# Antibody Fv variants against Sigma-70 region 4

The target is region 4 of Sigma-70 from Chitinophaga.

Target sequence: MKETILDKKLQEIASSNWEQFVHLIGGEAIIKAKICLLRQNNHSYGEIKNRLGITEDRVRYGCAKCDTNKQSQ

Starting Fv, numbered sequentially along each chain: VH: EVHLLESGGNLVQPGGSLRLSCAASGFTFSSYYMSWVRQAPGKGLEWVSGVYPEGGRADYADAVKGRFTITRDNSKNTLYLQMNSLRAEDTAIYYCAKDKIPYGDKAFSSWGQGTLVTVSS VL: DIQMTQSPSSLSASVGDRVTITCQASQDISHFLAWYQQKPGKAPELRIYDASKLHTGVPSRFSGSGSGTDFTFTISSLQPEDIATYYCQQTFQNPLTFGPGTKVDIK

Folding the sequences together gives this model.
């Protein structure tokens, strides 16, 4: 449970200072999270590509990581 | 506090060229989607172009593809719009607009005062 | 491309009235919609983002609702300073598109 304190602090930064949070974790992580959220809401690969301004390969890669994680829970 | 200041609007003849600049301050410029939005006299808002964060990809409205080029210089906190082959229908106030959220959803929370481009013989 | 329409094109109402403006998208845009207020001679100002979220500092009399293709912007009690043109904008995909605008005036 040592990681719980770090998790709480990270959540506090994300909720209270989004700009600081983005700089802390990087734009790549934000894009990956958005790919997953859009896919979970039934957006097509083409819609995700258009919305985020990324390549189709990056959409497919992000969706594959998201699908793996959702199976565990 | 966020400041956006457009410059470079002018009177030009059809077929001419013009370069707009938007000087930005008060935020981490490189983390935000930036856009040009125009408004013809007495008309509504029309998105022209946008550029994604960092070294980002650019997108254009169909009406300006091949004629306009958006670029960003993150070291100078400046957004540019190079406008070539100008037409009368490009006459408008051109606004620089900043996305609300870094890596965000393109809801524009800050706008400059605009710079007027007039294309007339 | 996603076409946006707005209704009505203009309206007049009394101070204190509830004002409702609608916006329709030509395809499902989920919750990816923003509302702007533009006063004559001024740049647009963001009022609502993500269909229903109030932008920082915007008075609570402004609200937004809807998802999919049908969206509503409401001013619960119209004030004199709310005289403006209001635009919806889809933020779902490029090209980004705005509605044609709704002029709101006081009787």
């Amino acid at each position: 449970m040592k990681e719980t304190i770090l998790d709480k602090k990270l959540q506090e930064i994300a909720s209270s200072n989004w700009e600081q949070f983005v700089h802390l974790i990087g734009g790549e992580a934000i894009i990956k999270a958005k790919i997953c959220l859009l896919r979970q809401n039934n957006h097509s690969y083409g819609e995700i590509k258009n919305r985020l301004g990324i390549t189709e390969d990056r959409v497919r890669y992000g969706c594959a990581k998201c699908d793996t994680n959702k199976q565990s829970q | 506090e966020v400041h956006l200041l457009e410059s470079g609007g002018n009177l030009v003849q059809p077929g001419g060229s013009l370069r707009l600049s938007c000087a930005a301050s008060g935020f981490t410029f490189s983390s935000y989607y930036m856009s040009w939005v125009r408004q013809a006299p007495g008309k509504g808002l029309e998105w022209v172009s946008g550029v994604y964060p960092e070294g980002g990809r650019a997108d254009y409205a169909d009406a300006v593809k091949g004629r306009f080029t958006i670029t960003r210089d993150n070291s100078k906190n400046t957004l540019y719009l190079q406008m070539n082959s100008l037409r009368a229908e490009d006459t408008a106030i051109y606004y620089c607009a900043k996305d609300k959220i870094p890596y965000g959803d393109k809801a524009f929370s800050s706008w400059g005062q605009g710079t007027l481009v007039t294309v007339s013989s | 491309d996603i076409q946006m329409t707005q209704s009505p094109s203009s309206l007049s109402a009394s101070v204190g009235d509830r004002v409702t403006i609608t916006c329709q998208a030509s395809q499902d845009i989920s919750h990816f919609l923003a509302w702007y207020q533009q006063k004559p001679g001024k740049a647009p100002e963001l009022r609502i983002y993500d269909a229903s979220k109030l932008h920082t500092g915007v008075p609570s009399r402004f609200s937004g609702s809807g998802s999919g293709t049908d969206f509503t912007f409401t001013i619960s009690s119209l004030q004199p300073e709310d005289i403006a043109t209001y635009y919806c904008q889809q933020t779902f995909q490029n090209p980004l598109t705005f509605g044609p605008g709704t002029k709101v005036d006081i009787k």

All structures here are computer models, and every binding effect is predicted from them rather than measured.

## The light-chain loops and the CDR-H3 flank

Light-chain Thr91Ser, in CDR-L3, leaves the Fv an about equally good binder in the prediction. Both residues hydrogen-bond to target Arg51 through their backbone, which may explain why the threonine methyl group is dispensable. Light-chain Asn94 loses its backbone hydrogen bond to target Asn50 at no evident cost. The starting design remains the parent sequence.

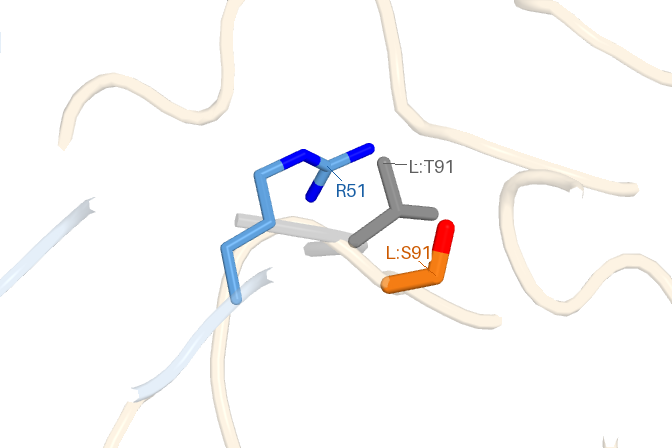
Light-chain Thr91Ser beside target Arg51, with the old side chain in gray, the new one in orange and the target in blue. Dashes in these pictures mark polar contacts in a single prediction; the text counts only contacts that most of the models share.

All told, the heavy-chain Lys106Tyr variant is predicted to bind more weakly. In CDR-H3, Lys106 hydrogen-bonds to the backbone of target Arg51, whereas the tyrosine candidate has no reliable bound model. A flexible chain ending in an amine plausibly reaches that backbone better than a rigid ring does. Lys106 stays.

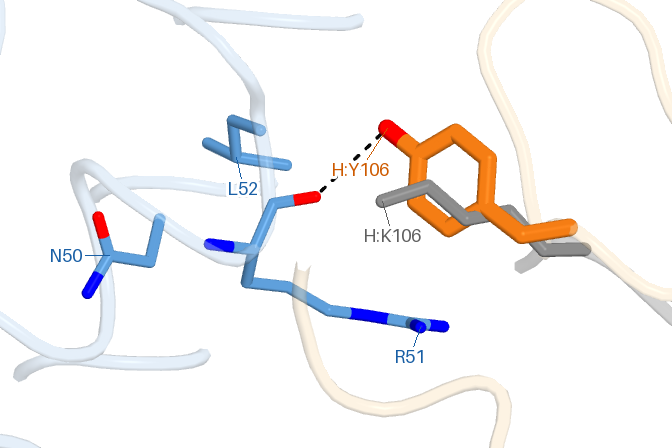
Heavy-chain Lys106Tyr with target Asn50, Arg51 and Leu52.

For light-chain Ser30Leu, in CDR-L1, the computed affinity is compromised. Ser30 has no consistent contact to lose, and the leucine candidate cannot be placed on the target with confidence, so the contacts do not explain the decline. The swap is dropped.

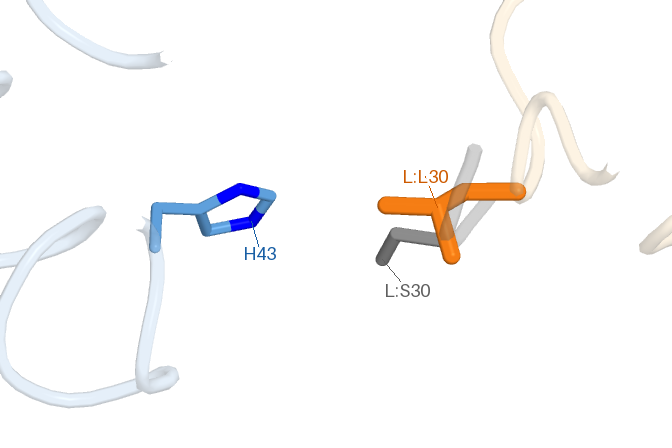
Light-chain Ser30Leu near target His43.

## The CDR-H3 tip and CDR-H2

Versus the parent sequence, the candidate combining heavy-chain Arg57Met and Tyr103Pro is expected to be the weaker binder. Arg57, in CDR-H2, rests against target Gly53. Tyr103, in CDR-H3, lies across the helical target residues Val22, Gly27, Ile30 and Ile31, and its backbone hydrogen-bonds to target Lys34.

The candidate's binding geometry is uncertain. Proline removes the large ring and restricts the loop backbone, while methionine removes a charge, but the two effects cannot be separated. Neither swap is kept.

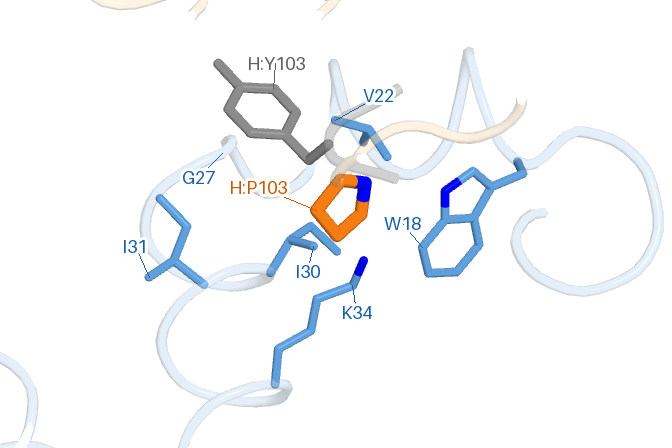
Heavy-chain Tyr103Pro laid onto the parent sequence's pose, with target Trp18, Val22, Gly27, Ile30, Ile31 and Lys34.

The next candidate carries heavy-chain Gly104Arg, and its predicted affinity worsens. Gly104 only grazes target Lys34, and no dependable pose emerges with arginine. A long side chain may crowd this part of CDR-H3, so the glycine stays.

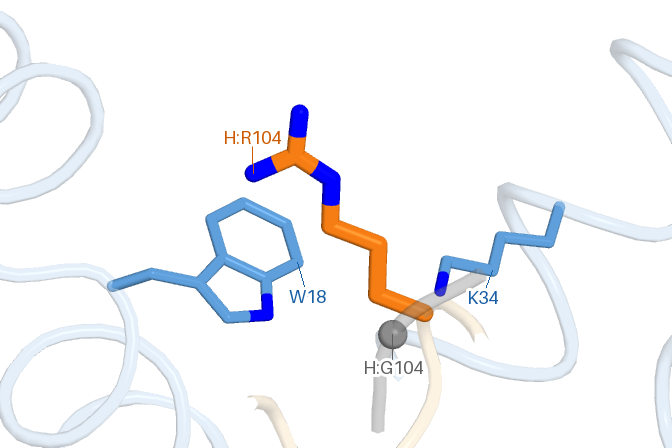
Heavy-chain Gly104Arg with target Trp18 and Lys34.

Heavy-chain Gly104Ala leaves the Fv a weaker predicted binder, again without a settled pose. Since even a methyl group is unfavorable, arginine's length and charge are unlikely to be the whole problem. The loop may need glycine's backbone freedom, or there may be no room for a side chain. The parent sequence is unchanged.

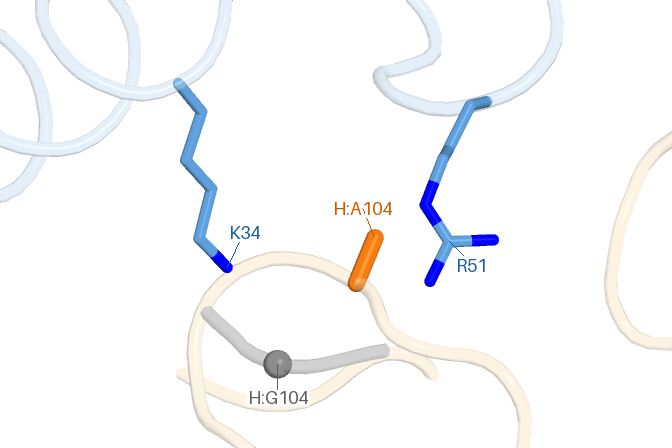
Heavy-chain Gly104Ala with target Lys34 and Arg51.

Taken together, heavy-chain Tyr103Asp and Gly104Glu give a variant modelled to bind more weakly. Acidic groups might seem to suit nearby target Lys34, but the model finds no convincing placement. The pair removes both the ring covering the nonpolar patch and the flexible glycine, and either loss could contribute. Both swaps are discarded.

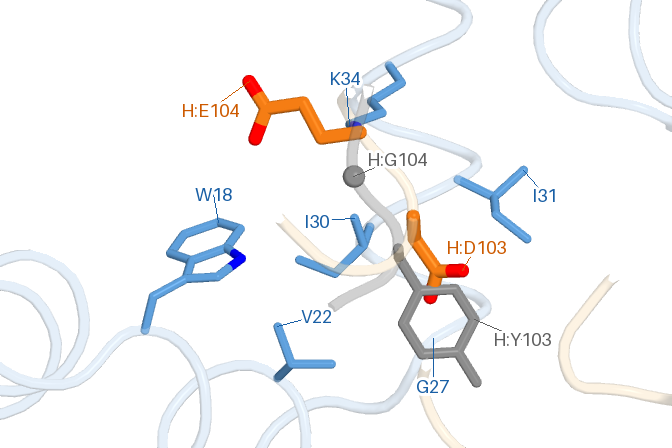
Heavy-chain Tyr103Asp and Gly104Glu laid onto the parent sequence's pose, with target Trp18, Val22, Gly27, Ile30, Ile31 and Lys34.

## CDR-L1 and the loop around target His43

For light-chain Phe32Tyr, the computed affinity is improved. Phe32 packs against target Arg51, and Tyr32 keeps that contact while also reaching target His43. The added hydroxyl probably extends the ring toward this polar loop without disturbing its fit on the arginine.

Packing is lost between heavy-chain Thr28 and target His23, and between light-chain Phe92 and target Glu47. This candidate becomes the parent sequence.

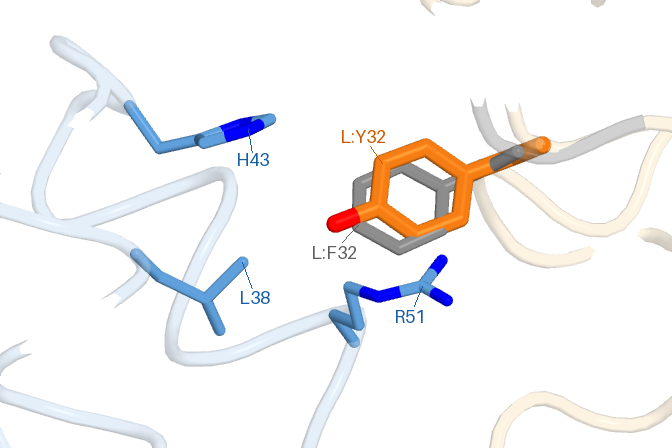
Light-chain Phe32Tyr with target Leu38, His43 and Arg51.

Against this new parent sequence, the light-chain Tyr32Trp variant is predicted to be the weaker binder. Tryptophan still lies against target Arg51 but no longer meets target His43, suggesting that tyrosine's shape and polar tip matter more than ring area. Heavy-chain Thr28 regains its packing on target His23, while heavy-chain Arg57 loses a hydrogen bond to the backbone of target Asn50. Tyr32 is retained.

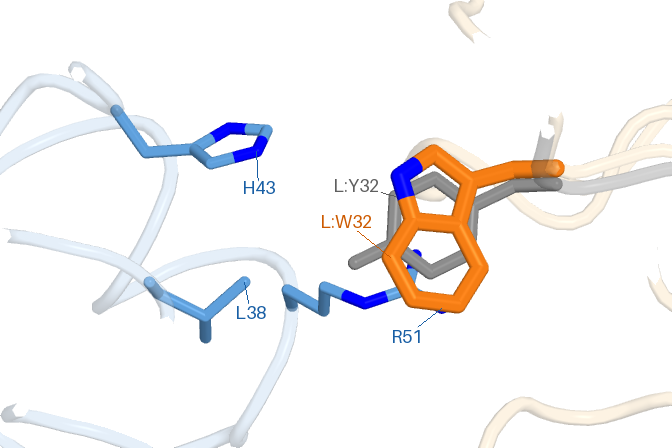
Light-chain Tyr32Trp with target Leu38, His43 and Arg51.

With light-chain Ser30Arg, predicted affinity for the target improves. Where serine makes no lasting contact, arginine hydrogen-bonds to the backbones of target Asn41 and Asn42, lies against target His43 and forms a salt bridge with target Glu47. Its reach and branched, hydrogen-donating tip appear to suit this polar site, and leucine offers neither.

Light-chain Tyr32 also gains a hydrogen bond to target His43, and light-chain Phe92 again packs against target Glu47. Heavy-chain Arg57 loses its bond to the target Asn50 backbone here too, so that bond seems inessential. Arg30 joins Tyr32 in the parent sequence.

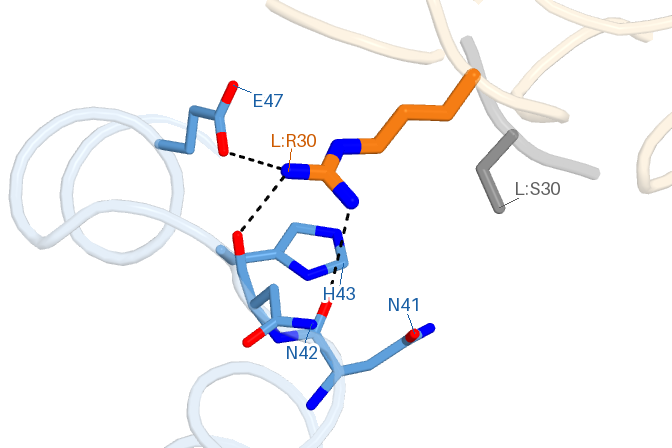
Light-chain Ser30Arg with target Asn41, Asn42, His43 and Glu47.

## The aromatic patch under CDR-H3 and the CDR-L1 edge

Heavy-chain Tyr103Asp, now on its own, leaves the Fv a far weaker binder in the prediction. Tyrosine covers target Val22, Gly27, Ile30 and Ile31, whereas the aspartate candidate has no trustworthy pose. A short, charged side chain cannot cover the same surface and would be costly to bury there. This isolated swap points to Tyr103 as an anchor, and it stays.

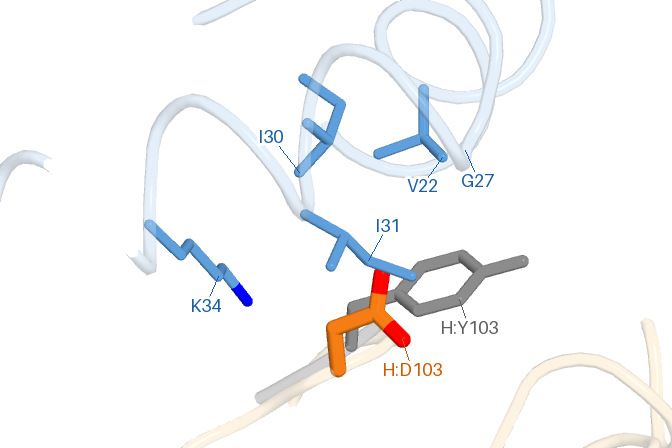
Heavy-chain Tyr103Asp with target Val22, Gly27, Ile30, Ile31 and Lys34.

Overall, the light-chain Arg30Asn variant is expected to bind more weakly. Asparagine only brushes target His43, giving up the bonds to the target Asn41 and Asn42 backbones and the salt bridge to target Glu47. Polarity alone seems insufficient without the length to reach these partners. Arg30 is kept.

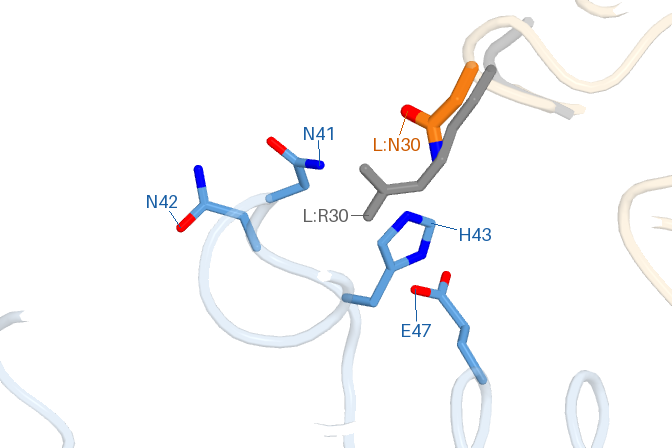
Light-chain Arg30Asn with target Asn41, Asn42, His43 and Glu47.

## CDR-H2 and the light-chain loops

For heavy-chain Tyr52Trp combined with light-chain Arg30Lys, the computed affinity is compromised. Heavy-chain Tyr52, in CDR-H2, hydrogen-bonds to the target Asn50 backbone and packs against target Leu52 and Gly53. Tryptophan loses the bond and extends the packing to target Arg51.

Light-chain Lys30 preserves the contact with target His43 and the salt bridge to target Glu47, but not the bonds to the target Asn41 and Asn42 backbones. Those missing bonds or the bulkier ring could be responsible. Neither swap is carried forward.

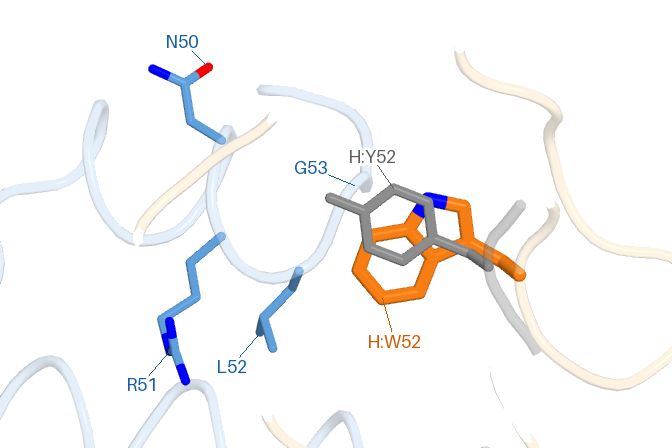
Heavy-chain Tyr52Trp with target Asn50, Arg51, Leu52 and Gly53.

Relative to the parent sequence, the candidate with light-chain Arg30Ser and Tyr32Ser is predicted to be a much weaker binder. The original pair engages target Asn41, Asn42, His43, Glu47 and Arg51, and with serines the bound arrangement is unresolved. Both are probably too short to span the gap. Earlier parent sequences tolerate Ser30, which hints that losing the ring matters, although Tyr32Ser is not tested alone. The parent sequence stands.

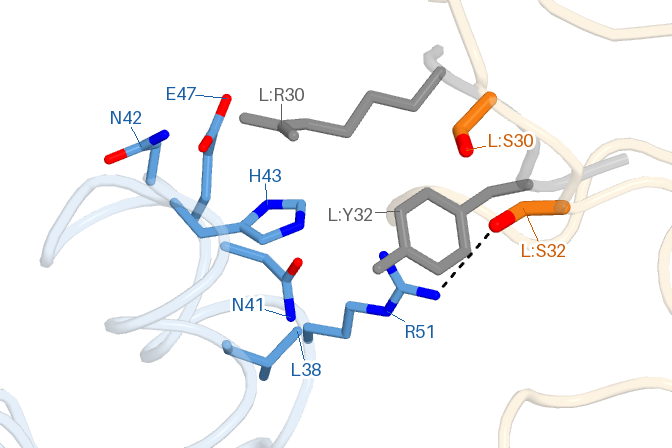
Light-chain Tyr32Ser and Arg30Ser with target Leu38, Asn41, Asn42, His43, Glu47 and Arg51.

The next candidate carries heavy-chain Tyr52Phe and light-chain Asn94Thr, and its predicted affinity improves. Heavy-chain Phe52 gives up the hydrogen bond to the target Asn50 backbone and packs against target Arg51, Leu52 and Gly53. Tryptophan reaches the same residues, so this packing alone does not explain the gain.

In CDR-L3, light-chain Thr94 keeps the backbone hydrogen bond to target Asn50 and adds one from its side chain. Heavy-chain Arg57 gains bonds to the backbones of target Lys49 and Asn50, while light-chain Arg30 loses its salt bridge to target Glu47. Better hydrogen bonding around target Asn50 may account for the result, but neither swap can be credited separately. Both are kept.

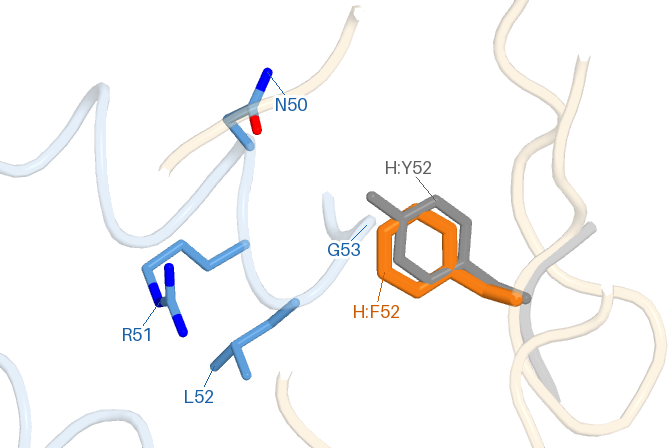
Heavy-chain Tyr52Phe with target Asn50, Arg51, Leu52 and Gly53.

## The whole interface

The best design carries heavy-chain Tyr52Phe and light-chain Ser30Arg, Phe32Tyr and Asn94Thr. It is predicted to bind far more strongly than the starting Fv, and its interface is modelled with confidence.

Final sequence: VH: EVHLLESGGNLVQPGGSLRLSCAASGFTFSSYYMSWVRQAPGKGLEWVSGVFPEGGRADYADAVKGRFTITRDNSKNTLYLQMNSLRAEDTAIYYCAKDKIPYGDKAFSSWGQGTLVTVSS VL: DIQMTQSPSSLSASVGDRVTITCQASQDIRHYLAWYQQKPGKAPELRIYDASKLHTGVPSRFSGSGSGTDFTFTISSLQPEDIATYYCQQTFQTPLTFGPGTKVDIK

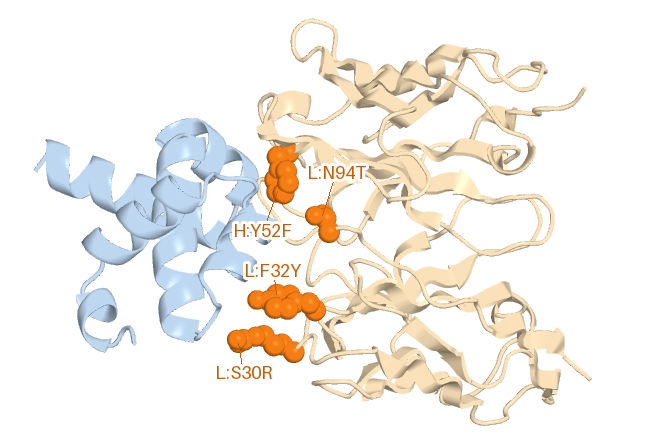
The final complex, with the target in pale blue, the Fv in pale orange and the side chains that differ from the start as orange spheres.

On the target's helical patch from Val22 to Ile31, the predictions favor an aromatic ring at heavy-chain position 103, followed by glycine at 104. Heavy-chain Thr28, Tyr32 and Pro102 hold target Glu19 and its surroundings, although they are not varied here.

Target Arg51 is a hub. It meets heavy-chain Asp105 through a salt bridge, heavy-chain Lys106 and the backbones of light-chain residues 91 and 92 through hydrogen bonds, and the rings of heavy-chain Phe52 and light-chain Tyr32 through packing. Serine serves about as well as threonine at light-chain position 91.

Around target His43, the predictions favor tyrosine at light-chain position 32 and arginine at 30, whose backbone partners persist even when its salt bridge does not. Near target Asn50, they favor heavy-chain Phe52 and light-chain Thr94 as a pair.

On the heavy chain, they argue against aspartate at 103, replacing Gly104 and tyrosine at 106. On the light chain, they disfavor short or nonpolar residues at 30, tryptophan at 32, and trimming both positions to serine.